# An antibody Fv against a Rhodanobacteraceae integrase

The target is an integrase from Rhodanobacteraceae, possibly a single domain of it: MTLRKPHSGKYLRPASEIALQSEQRLHKSLVRIGNDAAHYLRCFRTAHGRQLALNRVNAGIYVWTEAVWEHAPNRFQTMRKKRYTEHQPRIATLEANAARLYKGNPADYWCFPTLGDLDAFTDWYKAL

The starting antibody Fv is: VH: EVQLQQSGPELVKPGASVKMSCKASGYTITGYSMHWVKQKPGQGLEWIGYIIPLTGDTKYNEKFKGKATLTSDKSSSTAYMELSSLTSEDSAVYYCARDSPFEYWGQGTLVTVSA VL: DIVMTQSPATLSVTPGDRVSLSCRASQSVGRFLHWYRQKSHESPRLLIKYATKLESGIPSRFSGSGSGSDFTLSINSVEPEDVGVYYCQNDYSVELTFGSGTKLEIK

Computed backbone of the complex, before any changes:
């Protein structure tokens, strides 16, 4: 894990090992979207156009999705971190990189305990 | 190469406890859960529960609450299961397996409860 | 708990036969259904994940179909090494369950 050299004099936190592993798995399964220079997020879309964004720097598997909470399999019920209504503020990086997840749209935020949970969720999500 | 190596067979008396191990190699255990599965001789598979080594969080099949206790040691990459108050109904092969769907399984630990 | 019912309990076949093994869930599990084969004195081996996805290294004669509550594992030309017990398993809910198994034998 290598710290990215700052252009502004501030060091960016490196991506966590689990986030890098998550990113590799998502890249095999989904279509990469958004700007590679967005240090804190890696964004994807399904073949059907639904968006997903991975938080790169958290020590864990934290993922933004479109609002699908009510339809998600029961196994994911304890992995729901927060629901956002279309009016609630959220991280600004989503606007340019995964606009369907940004304010103006409802969105869900998840914490997956394991890479297996991420894989199971992704397989379900991409079929929607 | 991912491998799950389980401890050897156990011959134990009714009423005792036994603790078995599942040592993981070839991957980082904190990214995955470890599950345990029971199989009595000539019978099917029965899910016991899991542990998430990163957090210590566990989930148990209701049938095994109070019977099985799951723990782990991140530094040795080892998951453990302890079975308490053994009876003949606990005689079985016990498998560890990484995350569902279970791509990787240990070789099994035979527990024989005999008076 | 979601009960997984497998049929038939035993299936006796001749090499080269096309066979189908059934798994029925007591409630919908979507595509959260996996198939395993267990050979005598061995650990189970994953064959099919998420109802239809062939696991890496598993021969293409194996296939899975279905969704919701009714699932089928098919072997389009049985080989002698396919003898064993086949289990379905769901992970739709927090507690996982296995089916009772289908034993595949060669006549």
């Amino acid at each position: 894990m290598t710290l990215r050299k700052p252009h502004s004099g501030k060091y960016l936190r490196p991506a966590s090992e689990i986030a890098l592993q998550s990113e590799q798995r998502l890249h095999k399964s989904l279509v990469r979207i958004g700007n590679d220079a967005a240090h804190y997020l890696r964004c994807f879309r399904t073949a059907h156009g639904r968006q997903l964004a991975l938080n790169r720097v958290n020590a864990g598997i934290y993922v933004w999705t479109e609002a699908v909470w009510e339809h998600a399999p029961n196994r994911f019920q304890t992995m729901r971190k927060k629901r956002y209504t279309e009016h609630q503020p959220r991280i600004a990086t989503l606007e340019a990189n995964a606009a369907r997840l940004y304010k103006g749209n409802p969105a869900d935020y998840w914490c997956f305990p394991t890479l297996g949970d991420l894989d199971a969720f992704t397989d379900w999500y991409k079929a929607l | 190469e991912v491998q799950l190596q389980q401890s050897g067979p156990e011959l134990v008396k009714p009423g005792a406890s036994v603790k078995m191990s599942c040592k993981a190699s070839g991957y980082t255990i904190t990214g995955y859960s470890m599950h345990w599965v029971k199989q009595k001789p000539g019978q099917g598979l029965e899910w016991i529960g899991y542990i998430i080594p990163l957090t210590g969080d566990t989930k148990y099949n209701e049938k095994f609450k109070g019977k099985a206790t799951l723990t782990s040691d991140k530094s040795s990459s080892t998951a453990y299961m302890e079975l308490s108050s053994l009876t003949s109904e606990d005689s079985a092969v016990y498998y560890c397996a990484r995350d569902s769907p279970f791509e990787y399984w240990g070789q099994g630990t035979l527990v024989t409860v005999s008076a | 708990d979601i009960v997984m019912t497998q049929s038939p309990a035993t299936l006796s076949v001749t090499p080269g036969d096309r066979v189908s093994l059934s798994c029925r869930a007591s409630q919908s599990v979507g595509r959260f259904l996996h198939w395993y084969r267990q050979k005598s004195h061995e650990s189970p081996r994953l064959l099919i994940k998420y109802a239809t996805k062939l696991e890496s290294g598993i021969p293409s004669r194996f296939s899975g179909s279905g969704s919701g509550s009714d699932f089928t594992l098919s072997i389009n030309s049985v080989e002698p090494e396919d003898v064993g017990v086949y289990y379905c398993q769901n992970d739709y809910s927090v507690e996982l369950t296995f089916g009772s198994g289908t034993k595949l034998e060669i006549k």

All structures and binding outcomes here come from a computer model's assessment of the interface, not from measurement.

## The light-chain loops

Candidate 1 edits R to G at position L:31. (H: and L: mark the antibody's heavy and light chains, each numbered sequentially; unprefixed residues are the target's.) This arginine forms a salt bridge with D123 and hydrogen-bonds to its backbone. The candidate underperforms in silico, and the model cannot place it reliably. Losing the charge pair is a likely cause, so the starting design stays the template that edits build on.

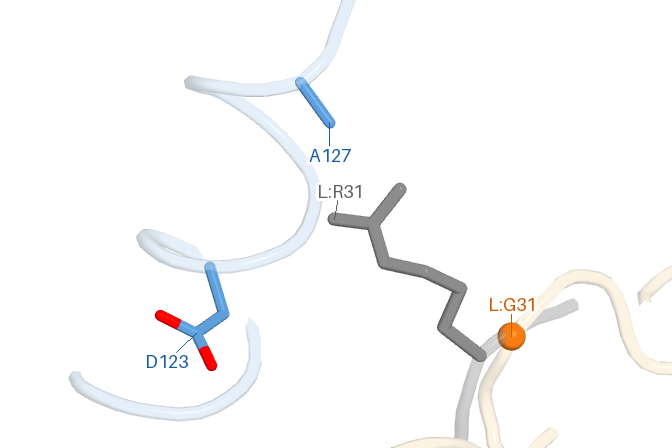
R to G at position L:31 beside D123 and A127, with the old side chain gray, the new one orange and target residues blue. These views use one predicted model apiece and draw its polar contacts as dashes; the text goes by what most predictions agree on, which may be fewer bonds.

Candidate 2 edits S to N at position L:93, where serine only grazes N74 and R75. By the model, it is more likely to bind, and it becomes the template. Asparagine hydrogen-bonds to N74, probably because its longer side chain reaches a partner that serine cannot.

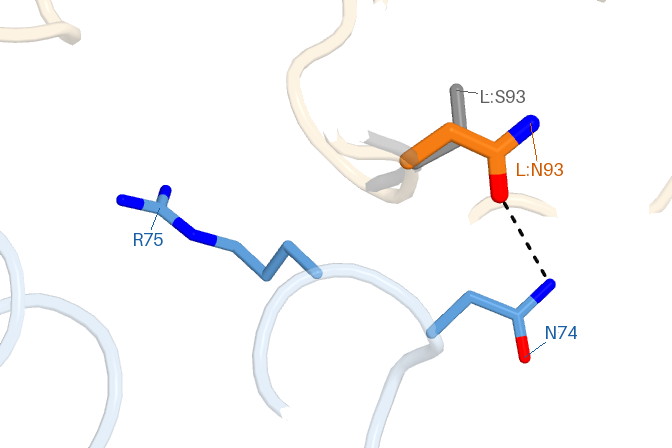
S to N at position L:93, with N74 and R75.

## The heavy chain near L115

Candidate 3 combines G to D at position H:31, S to T at position H:100 and N to S at position L:93. H:G31 shares a backbone hydrogen bond with L115, H:S100 brushes R75, and L:N93 bonds to N74. It underperforms badly in silico and is dropped. With no dependable pose, contacts cannot explain the result.

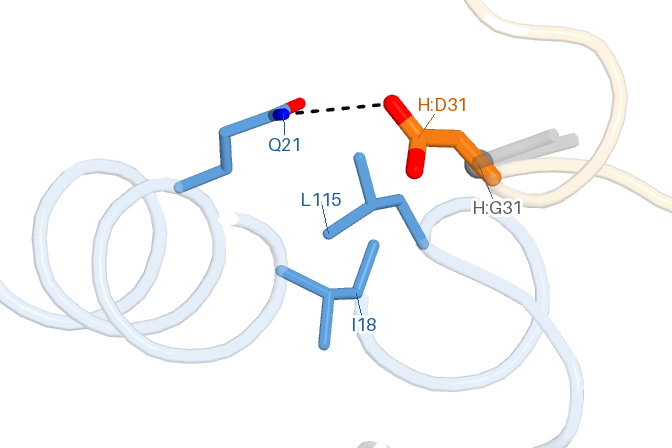
G to D at position H:31, with I18, Q21 and L115.

Candidate 4 repeats G to D at position H:31 and N to S at position L:93, adding R to S at position L:31, the partner of D123. The model finds it far less likely to bind, so the template stands. Again the pose is uncertain. Aspartate may sit poorly beside hydrophobic L115, but neither candidate tests it alone.

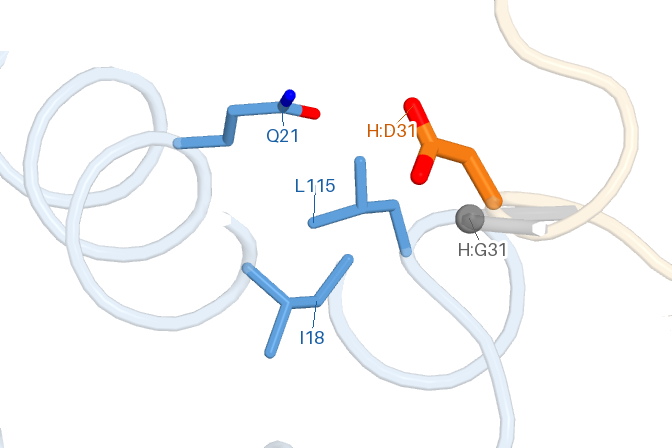
G to D at position H:31, shown near I18, Q21 and L115.

## The surface from P73 to D123

Candidate 5 edits Y to N at position L:50 and Y to D at position L:92. L:Y50 rests against A120 and D123, while L:Y92 covers P73 and N74 and makes backbone hydrogen bonds with N74 and R75. The pair underperforms in silico and is discarded. L:N50 has no lasting contact, and L:D92 only bonds to the R75 backbone. The L:R31 salt bridge and the contact between L:F32 and W124 also disappear, suggesting that the rings help seat their neighbours.

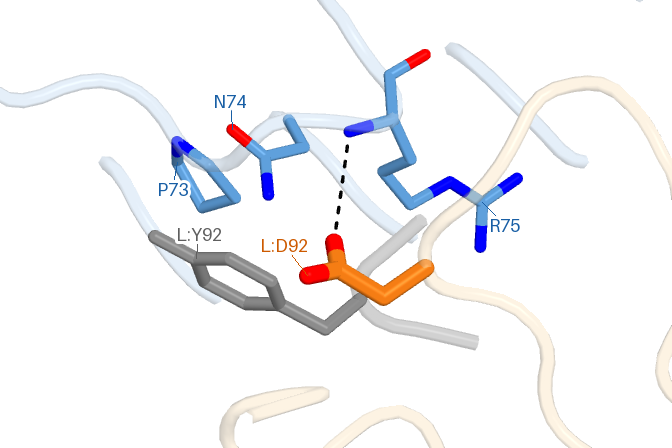
Y to D at position L:92, with P73, N74 and R75.

Candidate 6 pairs S to G at position H:100, which lightly touches R75, with Y to N at position L:50, over A120 and D123. It is less likely to bind, by the model, and is set aside. H:G100 has no persistent contact. L:N50 now hydrogen-bonds to D123, but the L:R31 salt bridge is lost, so the new bond may be poor compensation.

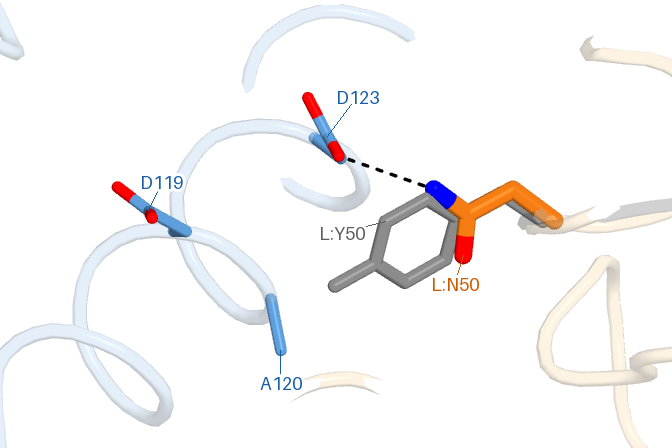
Y to N at position L:50, with D119, A120 and D123.

Candidate 7 edits only Y to W at position L:50, the ring against A120 and D123. In silico it performs about as well as the template, which remains in place. Tryptophan keeps those contacts and adds D119, so either aromatic seems adequate here.

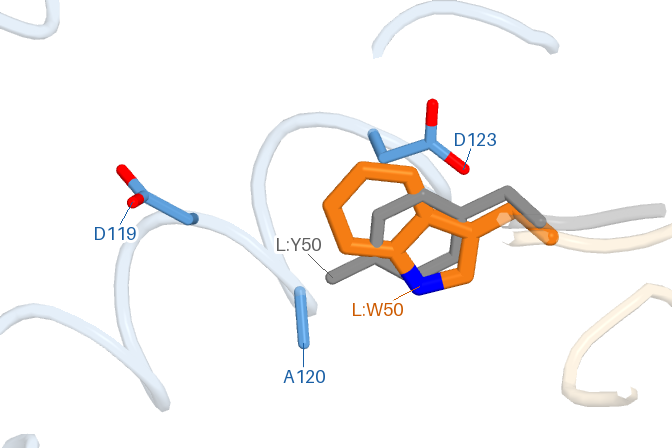
Y to W at position L:50, with D119, A120 and D123.

Candidate 8 combines G to M at position H:31, F to L at position L:32 and Y to W at position L:50. H:G31 bonds to the L115 backbone, L:F32 contacts P73, R75, F76, A120 and W124, and L:Y50 covers A120 and D123. This one outperforms the template in silico and replaces it. H:M31 keeps the backbone bond and lies against E17, I18, Q21 and L115. L:L32 retains only P73 and R75, L:W50 covers what tyrosine did, and L:K53 loses a salt bridge with D123. Methionine's added surface is a plausible source of the gain, though it is not isolated.

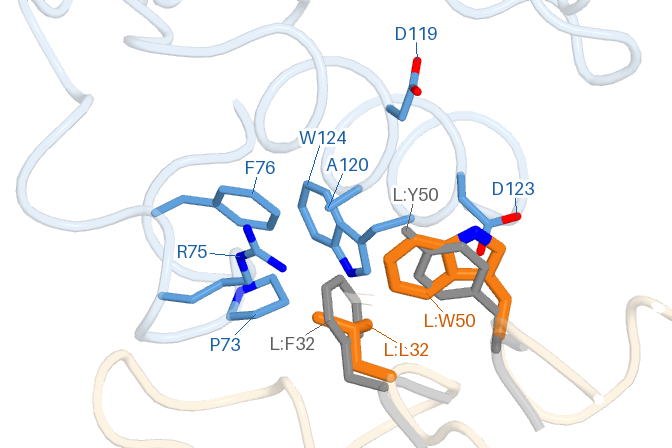
F to L at position L:32 and Y to W at position L:50, with P73, R75, F76, D119, A120, D123 and W124.

## The heavy-chain CDR3 loop

Candidate 9 edits P to N at position H:101 and F to L at position H:102, neither of which consistently touches the target. The model judges it more likely to bind, making it the template. The new residues make no steady contact either. However, H:S100 gains a hydrogen bond to R75 and L:W50 reaches D119, while H:D99 loses hydrogen bonds to T114 and G116. The effect is presumably indirect, perhaps a change in loop shape.

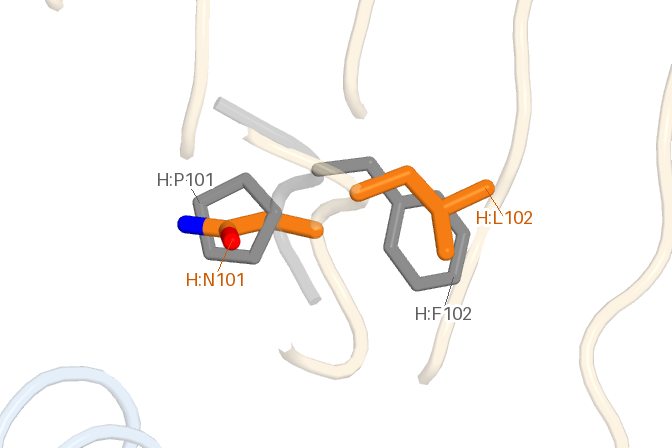
P to N at position H:101 and F to L at position H:102, with no target residue close enough to draw.

## The contacts around P73 and R75

Candidate 10 edits S to A at position H:33, L to I at position L:32 and W to M at position L:50. H:S33 skims T114, L:L32 meets P73 and R75, and L:W50 spans D119, A120 and D123. It is much less likely to bind, by the model, and is dropped. H:A33 still skims T114, but L:I32 keeps only P73, L:M50 keeps only D123, and the L:R31 salt bridge breaks. Hydrophobicity without the matching shape seems insufficient.

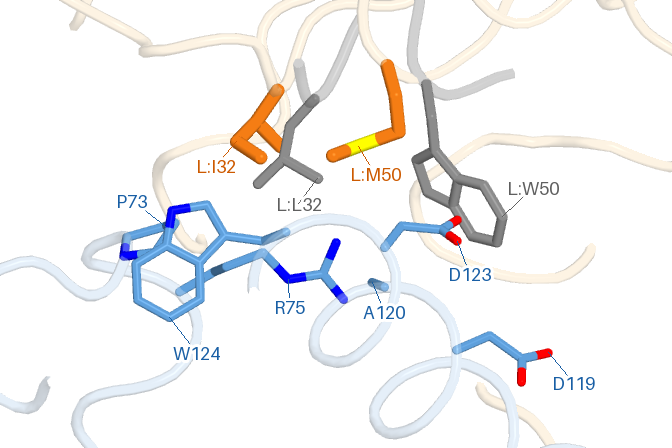
W to M at position L:50 and L to I at position L:32, with P73, R75, D119, A120, D123 and W124.

Candidate 11 makes a single edit, L to A at position L:32, against P73 and R75. In silico it underperforms by a wide margin, and leucine stays. Alanine makes no lasting contact, L:W50 trades D119 for P73, and L:K53 replaces L:R31 in pairing with D123. This position probably needs enough bulk to keep the surrounding contacts aligned.

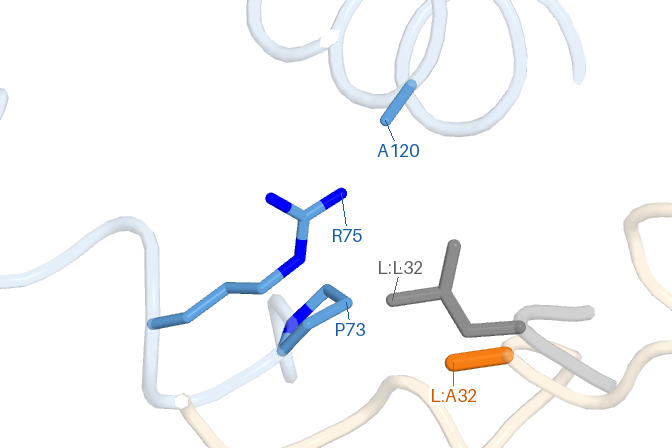
L to A at position L:32, with P73, R75 and A120.

## The rim of the interface

Candidate 12 edits L to N at position H:54, which just reaches P113, and G to S at position L:30, which has no regular partner. It outperforms the template in silico, and both edits carry forward. H:N54 makes no steady contact, L:S30 grazes W124, and L:R31 gains contact with A127. The light-chain loop may settle better, but these small shifts do not clearly explain the gain.

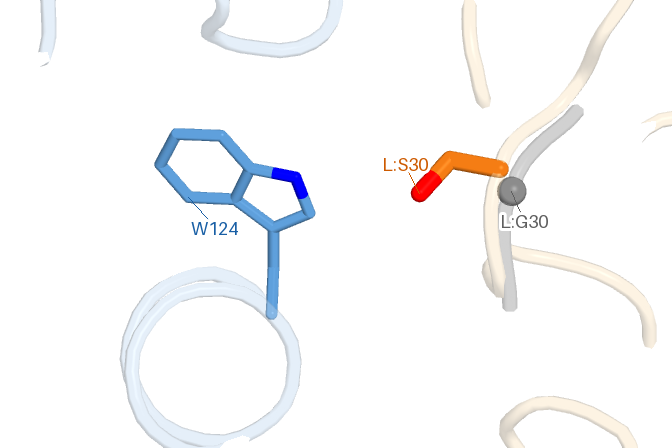
G to S at position L:30, with W124.

Candidate 13 edits S to E at position H:33 and S to H at position L:30, serines that lightly touch T114 and W124 respectively. By the model, it is far less likely to bind, and the template holds. L:H30 leans on W124, but H:E33 lies close to D117 and H:D99 loses contact with G116. Repulsion between H:E33 and D117 is a reasonable suspect.

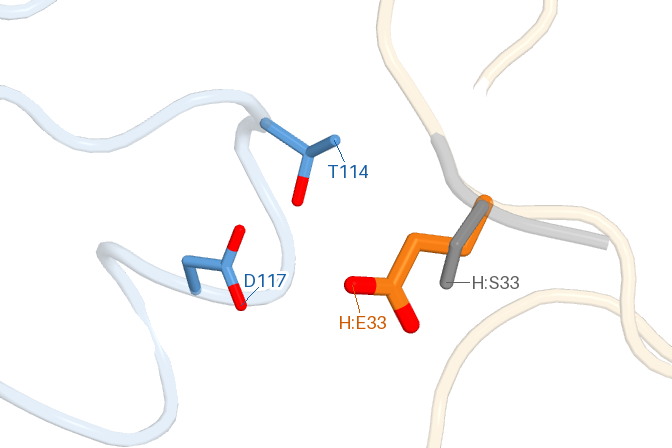
S to E at position H:33, with T114 and D117.

## The hydrophobic contacts on both chains

Candidate 14 edits M to S at position H:31, which touches E17, I18, Q21 and L115, and W to Y at position L:50, which covers D119, A120 and D123. It underperforms in silico and is not kept. H:S31 holds only L115, including the backbone bond, and L:Y50 loses D119. Since the two rings performed alike earlier, losing methionine's reach is the likelier cause.

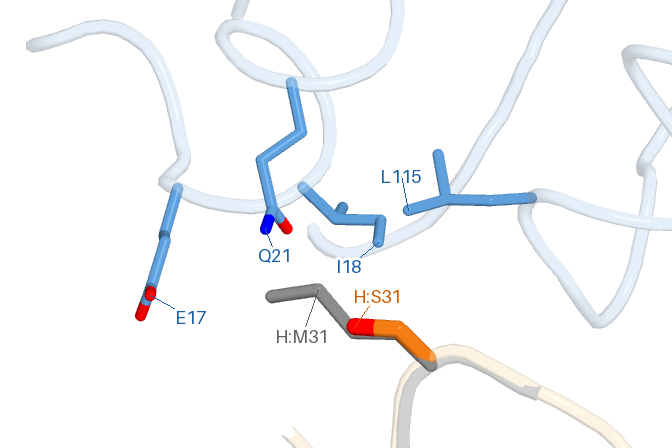
M to S at position H:31, with E17, I18, Q21 and L115.

Candidate 15 edits L to E at position L:32, beside P73 and R75, and W to I at position L:50, over D119, A120 and D123. The model rates it less likely to bind, leaving the template unchanged. L:E32 touches P73 but forms no salt bridge with R75. L:I50 touches only D123, and L:R31 loses both D123 and A127. Reduced coverage probably loosens this whole patch.

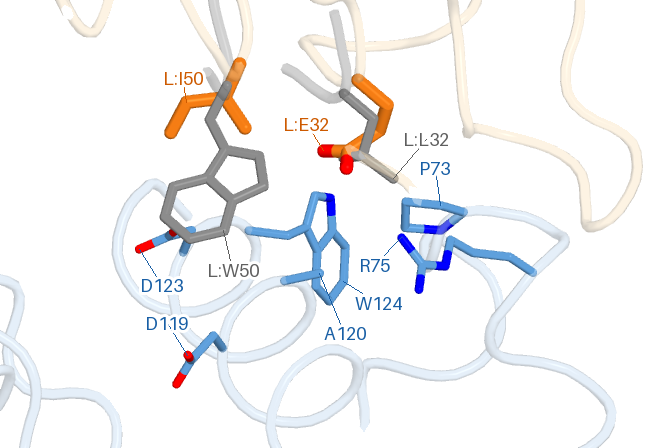
W to I at position L:50 and L to E at position L:32, with P73, R75, D119, A120, D123 and W124.

## What this target wants

Candidate 12 is the best design overall, far outperforming the start in silico with a confidently predicted interface: VH: EVQLQQSGPELVKPGASVKMSCKASGYTITMYSMHWVKQKPGQGLEWIGYIIPNTGDTKYNEKFKGKATLTSDKSSSTAYMELSSLTSEDSAVYYCARDSNLEYWGQGTLVTVSA VL: DIVMTQSPATLSVTPGDRVSLSCRASQSVSRLLHWYRQKSHESPRLLIKWATKLESGIPSRFSGSGSGSDFTLSINSVEPEDVGVYYCQNDYNVELTFGSGTKLEIK

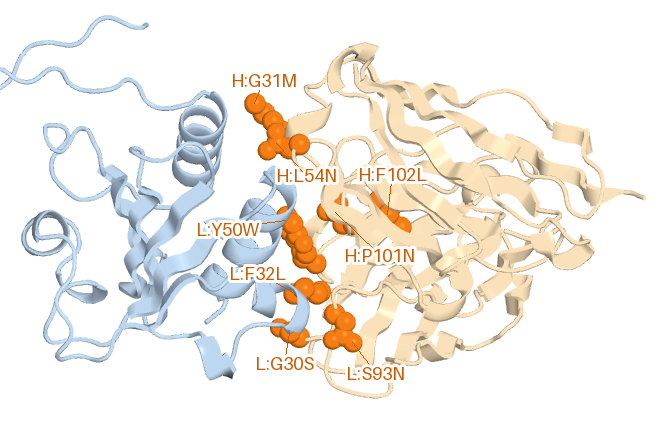
The final complex, with the target pale blue, the binder pale orange and side chains that differ from the start as orange spheres.

The predictions favor a light chain that grips both the P73–R75 stretch and the helix carrying D123. That means arginine at L:31 to pair with D123, a sizeable hydrophobic residue such as leucine or phenylalanine at L:32, and tryptophan or tyrosine at L:50. Alongside them, L:D91 forms a salt bridge with R75, L:Y92 covers P73 and N74 while making backbone bonds, and asparagine at L:93 bonds to N74.

On the heavy chain, they favor a long hydrophobic side chain at H:31, reaching from L115 toward I18, and serine at H:100 bonding to R75. H:Y32, against R25 and L115, and H:I52, against P113 and T114, hold that side, though neither is varied. The paired edits at H:101 and H:102, and at H:54 and L:30, help with little direct contact.

The predictions argue against shrinking L:32 to alanine or removing L:R31, and every candidate that loses the L:R31 salt bridge underperforms. Acids at H:31 or H:33 and non-aromatic residues at L:50 also look unfavorable, though those are seen only in combination with other edits.